The binder covers a largely helical surface of the Rap1a immunity protein domain-containing protein from Paracoccaceae, where aromatic side chains lie among aspartates, bordered by loops from both ends of the target chain. It is a 63-residue minibinder whose second helix supplies most of the starting contacts. All structures and effects on binding are computed rather than measured, and reflect how a structure prediction model judges the interface.

Target sequence: MRFSLVLALCLTAGAAQADGGVTVPLPTLPPMTQGEQEHLLMQLVVANVVQSNCPGGSDNSAEWALLTGTADLIAESLGLDANAYDDRFYHPAFDMLDKPETCAREMPRVQPLIRRLIAWGGSLDATPIE

Starting binder sequence: QSEEENEIIIAILKEILEILYYAIKIMEELVKENPGNKDYKYILFLLKRQANRVEREIQKRKQ

In silico complex, binder last:
Amino acid sequence: MRFSLVLALCLTAGAAQADGGVTVPLPTLPPMTQGEQEHLLMQLVVANVVQSNCPGGSDNSAEWALLTGTADLIAESLGLDANAYDDRFYHPAFDMLDKPETCAREMPRVQPLIRRLIAWGGSLDATPIE
Amino acid sequence: QSEEENEIIIAILKEILEILYYAIKIMEELVKENPGNKDYKYILFLLKRQANRVEREIQKRKQ
Repeated sequence: MRFSLVLALCLTAGAAQADGGVTVPLPTLPPMTQGEQEHLLMQLVVANVVQSNCPGGSDNSAEWALLTGTADLIAESLGLDANAYDDRFYHPAFDMLDKPETCAREMPRVQPLIRRLIAWGGSLDATPIE
Repeated sequence: QSEEENEIIIAILKEILEILYYAIKIMEELVKENPGNKDYKYILFLLKRQANRVEREIQKRKQ
């Protein structure tokens, strides 16, 4: 651990690193069956993964926060622990990137999904962390 | 009382968040240097998800 580098990062990061994270208002989800919740969760997780890892994907922090935050709301509602959340949703979605057709198939679905979340009361109005 | 507990928890969460940001910066360099390594990409993705959860918890407690 380099002490002087840690001090420099702390002093500059506090002022300059507003790009470290944002929060956004999350939607109020409609009533759903468990199966509908699992389907929507997979859609959100896949959208989050492809937007972050596919060519032409967005670096939009507000979109990231909206997708992952809404996914977390559903995972909590389903009572998923961390292992089940990763094993059933995020890990399989990440594995989809091994197939060459995944990005072309899934990327066009990201913006319509974001618009649906906004229609449910979500927003891209970002609040930086301090 | 409850407000004091929130202030202490927020301070702890901000320390955790600083550690996550540091880990994210390291993994960003590893992914850049190793663009074919899917494990590094997954670790970076996981760290970013956890940072976002901590960010939301901080904001929730400020309200």

Each step mutates the parent sequence, meaning the best binder so far, and only improvements are carried forward.

## Step 1: Y42F

Carrying Y42F, the modelled complex appears as stable as that of the parent sequence. On binder helix 2, phenylalanine keeps tyrosine's contacts with target H91 and F94 and adds Y90, suggesting that the hydroxyl is dispensable.

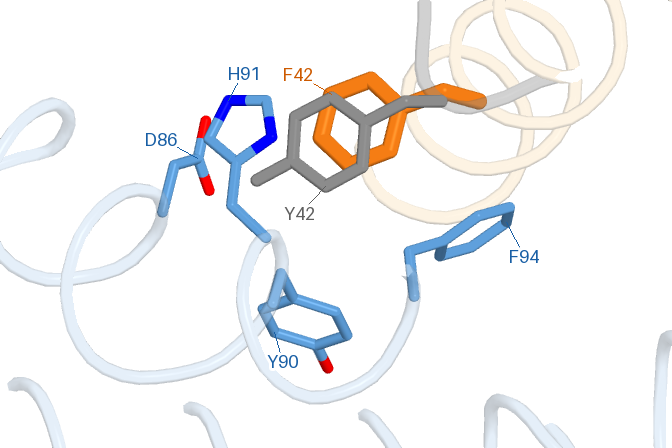
Y42F, with the old side chain in gray, the new one in orange and target D86, Y90, H91 and F94 in blue. Dashes in these pictures mark polar contacts in a single prediction; some don't hold up in repeat predictions, and the text doesn't count them.

## Step 2: N52H

With N52H, the binder is predicted to grip the target worse. The helix 2 asparagine rests against target W64 and T68. Histidine leaves W64 and hydrogen-bonds to T68 and the A65 backbone. Despite these bonds, the larger ring may fit poorly.

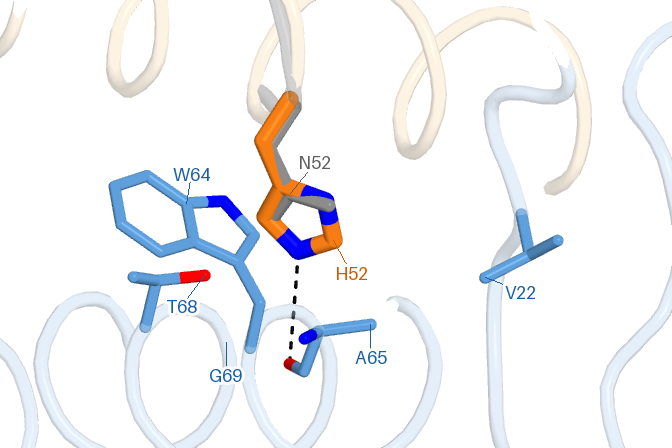
N52H beside target W64, A65 and T68.

## Step 3: K62R

Against the target, the K62R variant is predicted to perform on par with the parent sequence. At the end of helix 2, lysine grazes target E130, and arginine only brushes I129 and E130. Contacts of binder R49 with target W64 and binder Q59 with target I129 disappear at no evident cost.

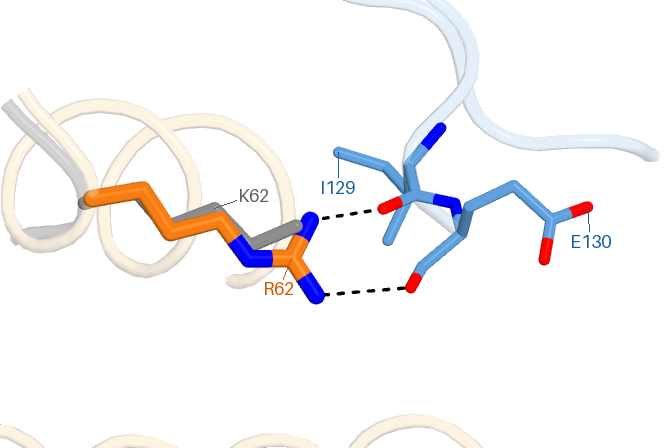
K62R beside target I129 and E130.

## Step 4: E55Q

Built from the parent sequence, the E55Q variant is the weaker predicted binder. Both side chains lie against target G21 and I129 from helix 2. Binder N52 now hydrogen-bonds to target T68, and binder Q59 leaves I129. The lost negative charge may matter, but the contacts do not show how.

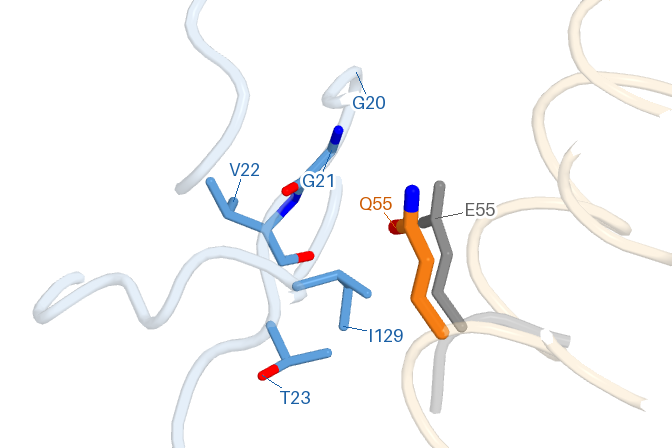
E55Q beside target G21, T23 and I129.

## Step 5: K41I

Carrying K41I, the complex is computed to be as stable as before. Lysine and isoleucine both meet target F94 from helix 2, so either side chain's hydrocarbon portion probably suffices against the ring.

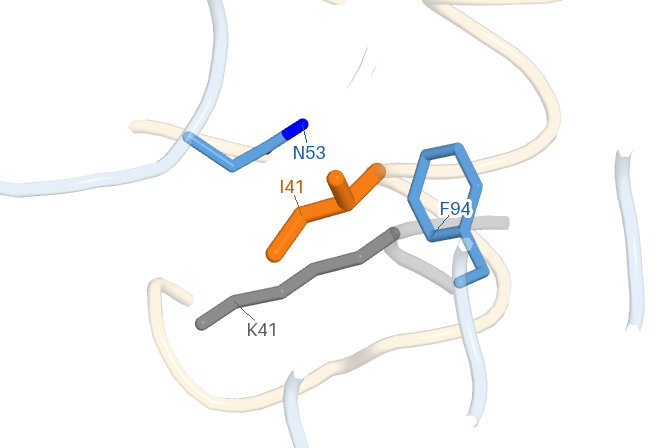
K41I beside target N53 and F94.

## Step 6: K14S/L17N/K38I/R49K

With K14S/L17N/K38I/R49K, the binder is expected to grip far worse, and it cannot be placed reliably on the target. In the parent sequence, K14 and L17 on helix 1 only skim the target's C-terminus, whereas K38 and R49 on helix 2 form salt bridges with target D98 and D86, respectively. Disturbing those bridges is a plausible cause, although no mutation is isolated.

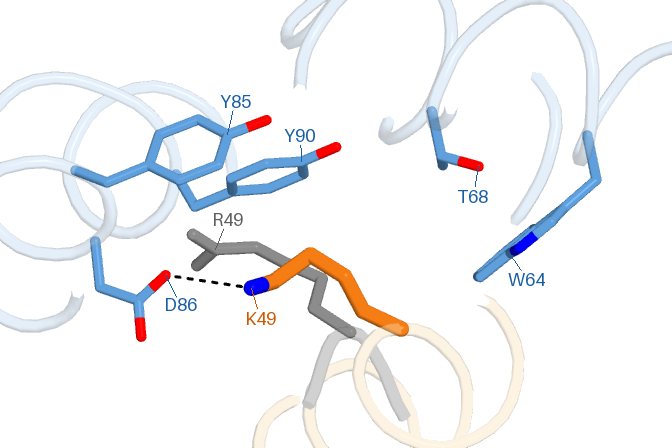
R49K with target W64, D86 and Y90.

## Step 7: K14M

The K14M variant performs comparably to the parent sequence in the prediction. Lysine on helix 1 scarcely reaches target E130, while methionine settles against I129. This hydrophobic contact brings no net gain, and binder R49 loses touch with target W64.

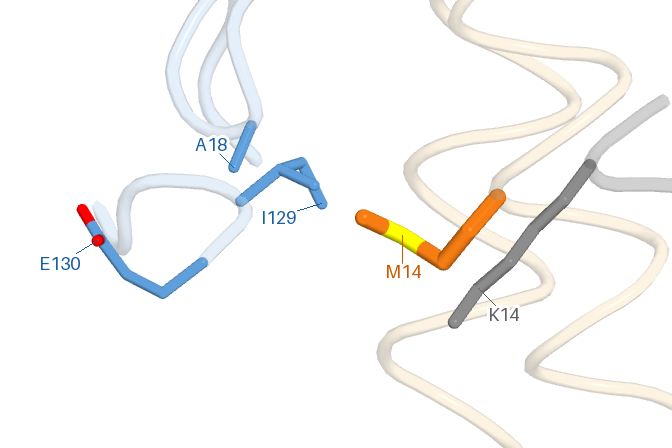
K14M beside target A18, I129 and E130.

## Step 8: L17Y

The L17Y variant of the parent sequence is by far the weaker predicted binder. Leucine on helix 1 grazes target I129, and tyrosine makes only glancing contact with Q17, G20, G21 and I129. Binder N52 shifts from target T68 to the V22 backbone, and binder Q59 leaves I129. The ring may crowd the target's loops, though the contacts do not explain so large a loss.

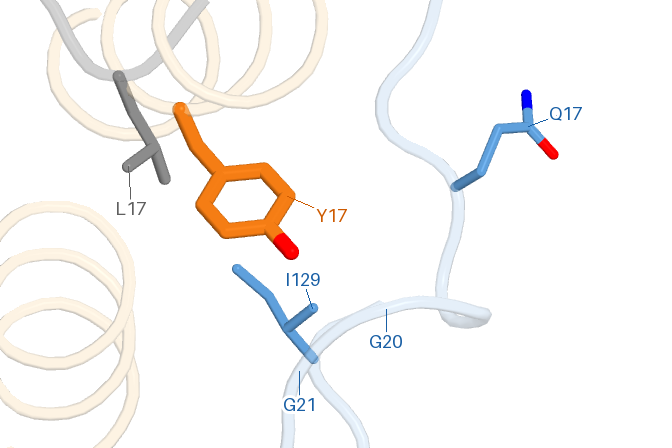
L17Y beside target Q17, G20, G21 and I129.

## Step 9: L46Y

Carrying L46Y, the modelled complex appears more stable than that of the parent sequence. Leucine on helix 2 hardly reaches target D86, whereas tyrosine lies against it, so the longer side chain probably fills a gap. L46Y joins the parent sequence.

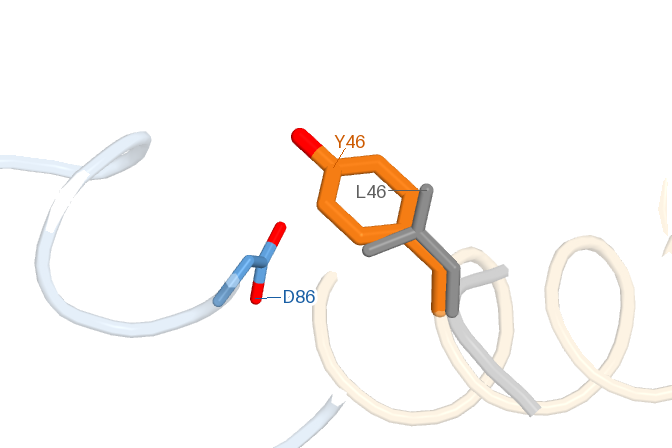
L46Y beside target D86.

## Step 10: F45M

With F45M, the binder is predicted to grip better. Methionine on helix 2 retains target N48, V49, S52 and F94 and, relative to the current parent, exchanges Y90 for W64. Binder Y42 and N52 gain hydrogen bonds to target H91 and T68, respectively. A slimmer side chain may let the helix seat more comfortably. F45M is carried forward.

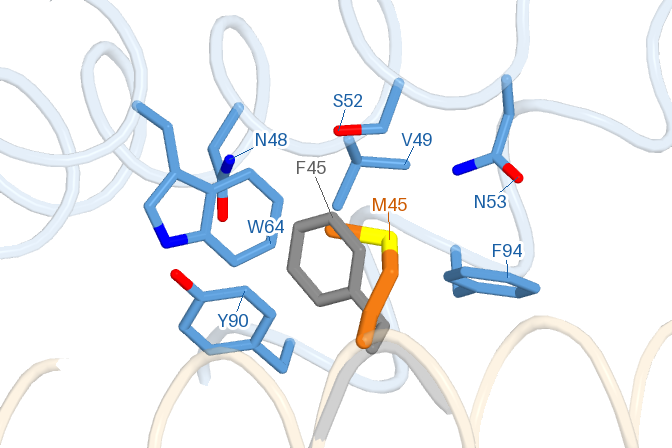
F45M among target N48, V49, S52, W64, Y90 and F94.

## Step 11: R56Y

Against the target, the R56Y variant is computed to match the parent sequence. This helix 2 position gives up its salt bridge with target D72, but tyrosine contacts T23, L26, A65 and G69 and hydrogen-bonds to the V24 and A65 backbones. These gains plausibly offset the loss. R56 stays.

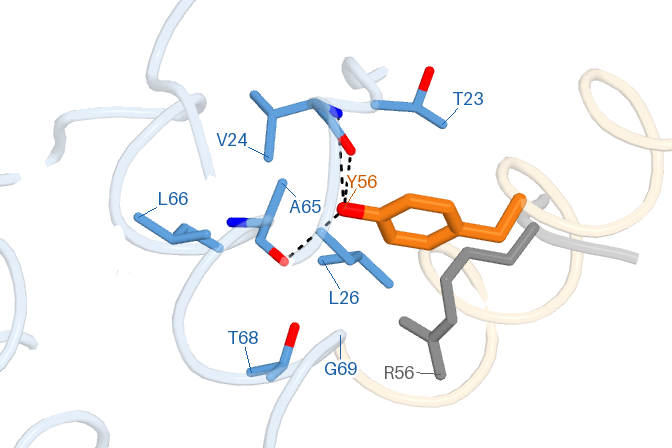
R56Y beside target T23, V24, L26, A65 and G69.

## Step 12: N52H

Built from the updated parent sequence, the N52H variant is again the weaker predicted binder. Asparagine now hydrogen-bonds to target T68, while histidine merely leans on A65. Since histidine also loses in step 2, where it does bond to T68, size or shape is the likelier cause.

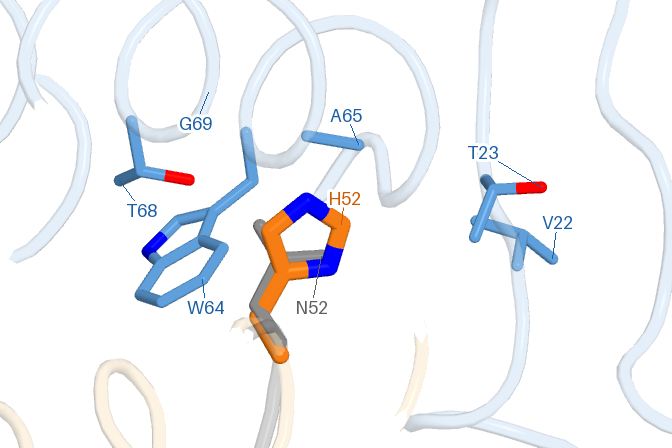
N52H beside target V22, A65 and T68.

## Step 13: Y42F

Carrying Y42F, the modelled complex again appears as stable as its parent. Tyrosine now hydrogen-bonds to target D86 and H91. Phenylalanine forfeits those bonds but sits against D86, Y90, H91 and F94, suggesting that the ring does most of the work. Y42 stays.

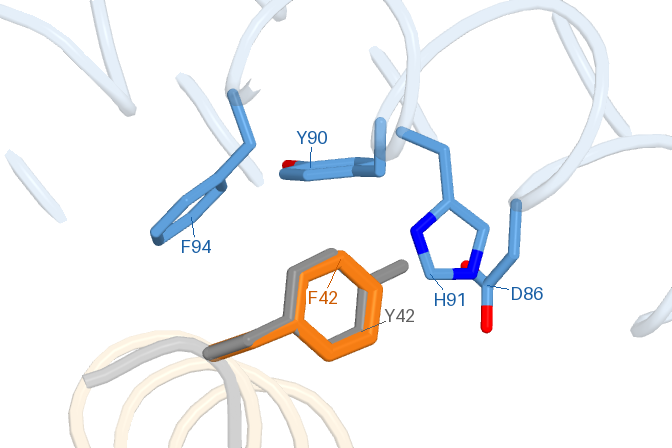
Y42F beside target D86, Y90, H91 and F94.

## Step 14: Y21R/Y22D/M45N/K62R

With Y21R/Y22D/M45N/K62R, the binder is expected to grip better. On helix 1, R21 hydrogen-bonds to the target I129 backbone, where tyrosine only brushed G20 and G21, and position 22 has no lasting contact before or after. Binder N45 hydrogen-bonds to target N48, keeps W64 and F94, and trades V49 and S52 for Y90. Binder R62 remains peripheral.

Elsewhere, binder N52 bonds to the target V22 backbone, while binder K14 and K41 release target E130 and F94. The new polar contacts may explain the gain, but no single mutation can be credited. All four enter the parent sequence.

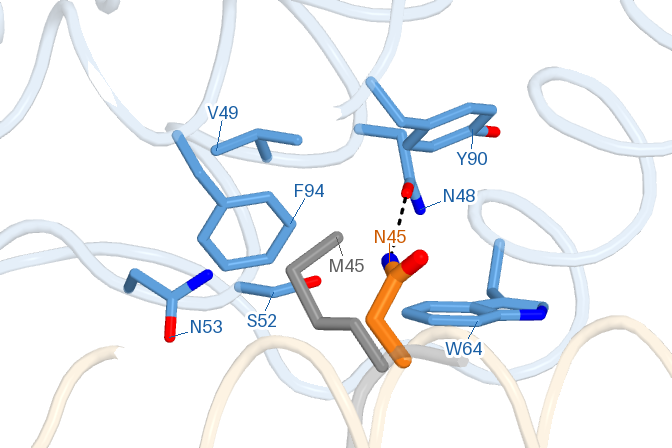
M45N among target N48, W64, Y90 and F94.

## Step 15: L17R/K38D/Y46L/Q59A

The L17R/K38D/Y46L/Q59A variant is predicted to perform far worse than the parent sequence. Binder K38 forms salt bridges with target D95 and D98, whereas aspartate puts a negative charge beside D98. Q59A removes a contact with target I129, which binder R21 and I58 also lose. Positions 17 and 46 touch the target only marginally before and after, although Y46L reverses an earlier gain. Charge repulsion probably contributes, but its share is unresolved.

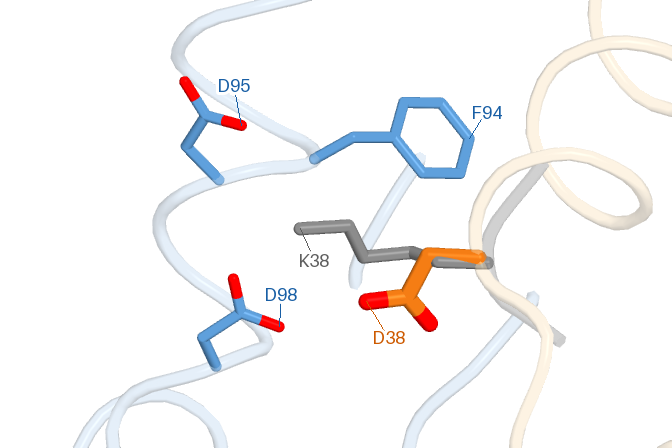
K38D beside target F94, D95 and D98.

## Step 16: R21Y/Y42Q/K48F/R49F

Derived from the parent sequence, R21Y/Y42Q/K48F/R49F is a much weaker predicted binder, with no dependable placement on the target. It removes the arginine bonded to the target I129 backbone, the ring against H91 and F94, the lysine along W64 and the arginine paired with D86. Both variants that alter binder R49 lack a defined binding mode, which implicates that residue without isolating it.

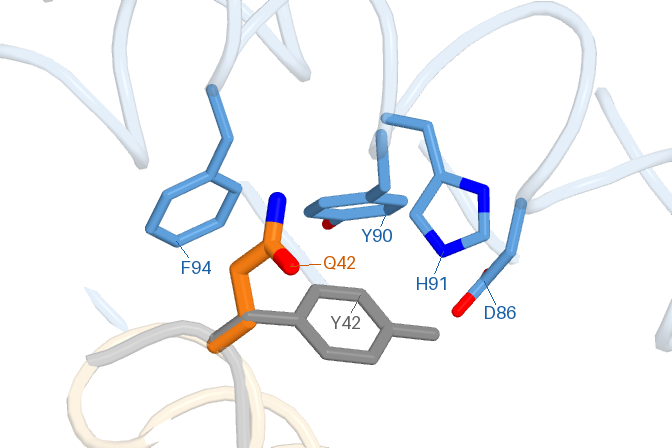
Y42Q, overlaid on the parent's pose, with target D86, Y90, H91 and F94.

## Step 17: R56K

Carrying R56K, the modelled complex appears far less stable. Lysine keeps the charge but loses arginine's salt bridge with target D72 and only skims T23, L26 and G69. Binder R21 and I58 lose their contacts with target I129, and binder N52 its bond to V22. Lysine seemingly offers neither arginine's reach nor tyrosine's compensating contacts.

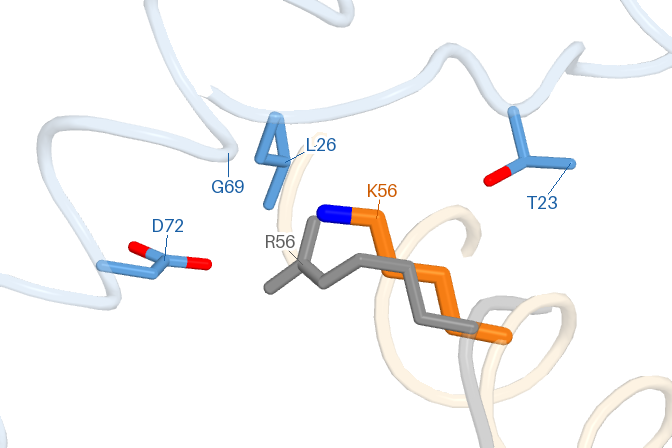
R56K beside target T23, L26, G69 and D72.

## Step 18: K25Y

With K25Y, the predicted grip is about the same. Neither side chain at this helix 1 position engages the target consistently, which probably explains the indifference. K25 stays.

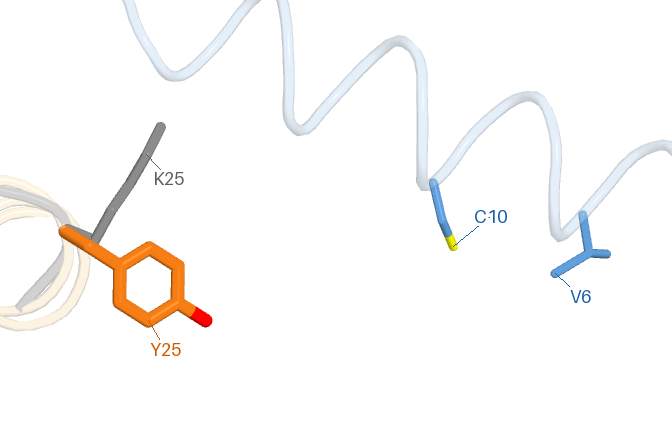
K25Y with target V6 and C10.

## The final design and the target's preferences

The best design comes from step 14 and carries Y21R/Y22D/F45N/L46Y/K62R relative to the start. Its interface is modelled with confidence, and its predicted binding is far better than the starting design's.

Final binder sequence: QSEEENEIIIAILKEILEILRDAIKIMEELVKENPGNKDYKYILNYLKRQANRVEREIQKRRQ

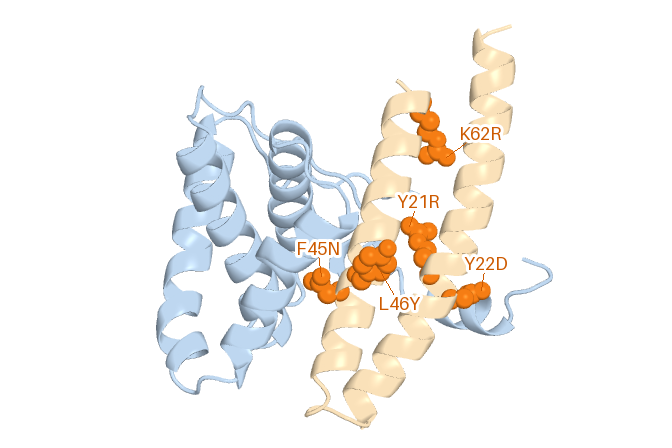
The final complex, with the target in pale blue, the binder in pale orange and side chains that differ from the start as orange spheres.

The predictions favor a helix that presents basic side chains to the target's aspartates: binder K38 to D95 and D98, R49 to D86, and R53 and R56 to D72. Only position 56 is tested alone, and there tyrosine can replace arginine through different contacts. Around the target's aromatic patch, they favor tyrosine or phenylalanine at binder position 42, tyrosine over leucine at 46, and methionine over phenylalanine at 45, where asparagine also serves in combination with other mutations. Binder R21, N52, E55, I58 and Q59 hold the target's loops around G21, V22 and I129.

Binder positions 14, 25, 41 and 62 tolerate the single mutations tried. The predictions disfavor tyrosine at 17, histidine at 52, glutamine at 55 and lysine at 56. With less certainty, because the evidence comes from combined mutations, they also argue against an acidic residue at 38 and against replacing R49.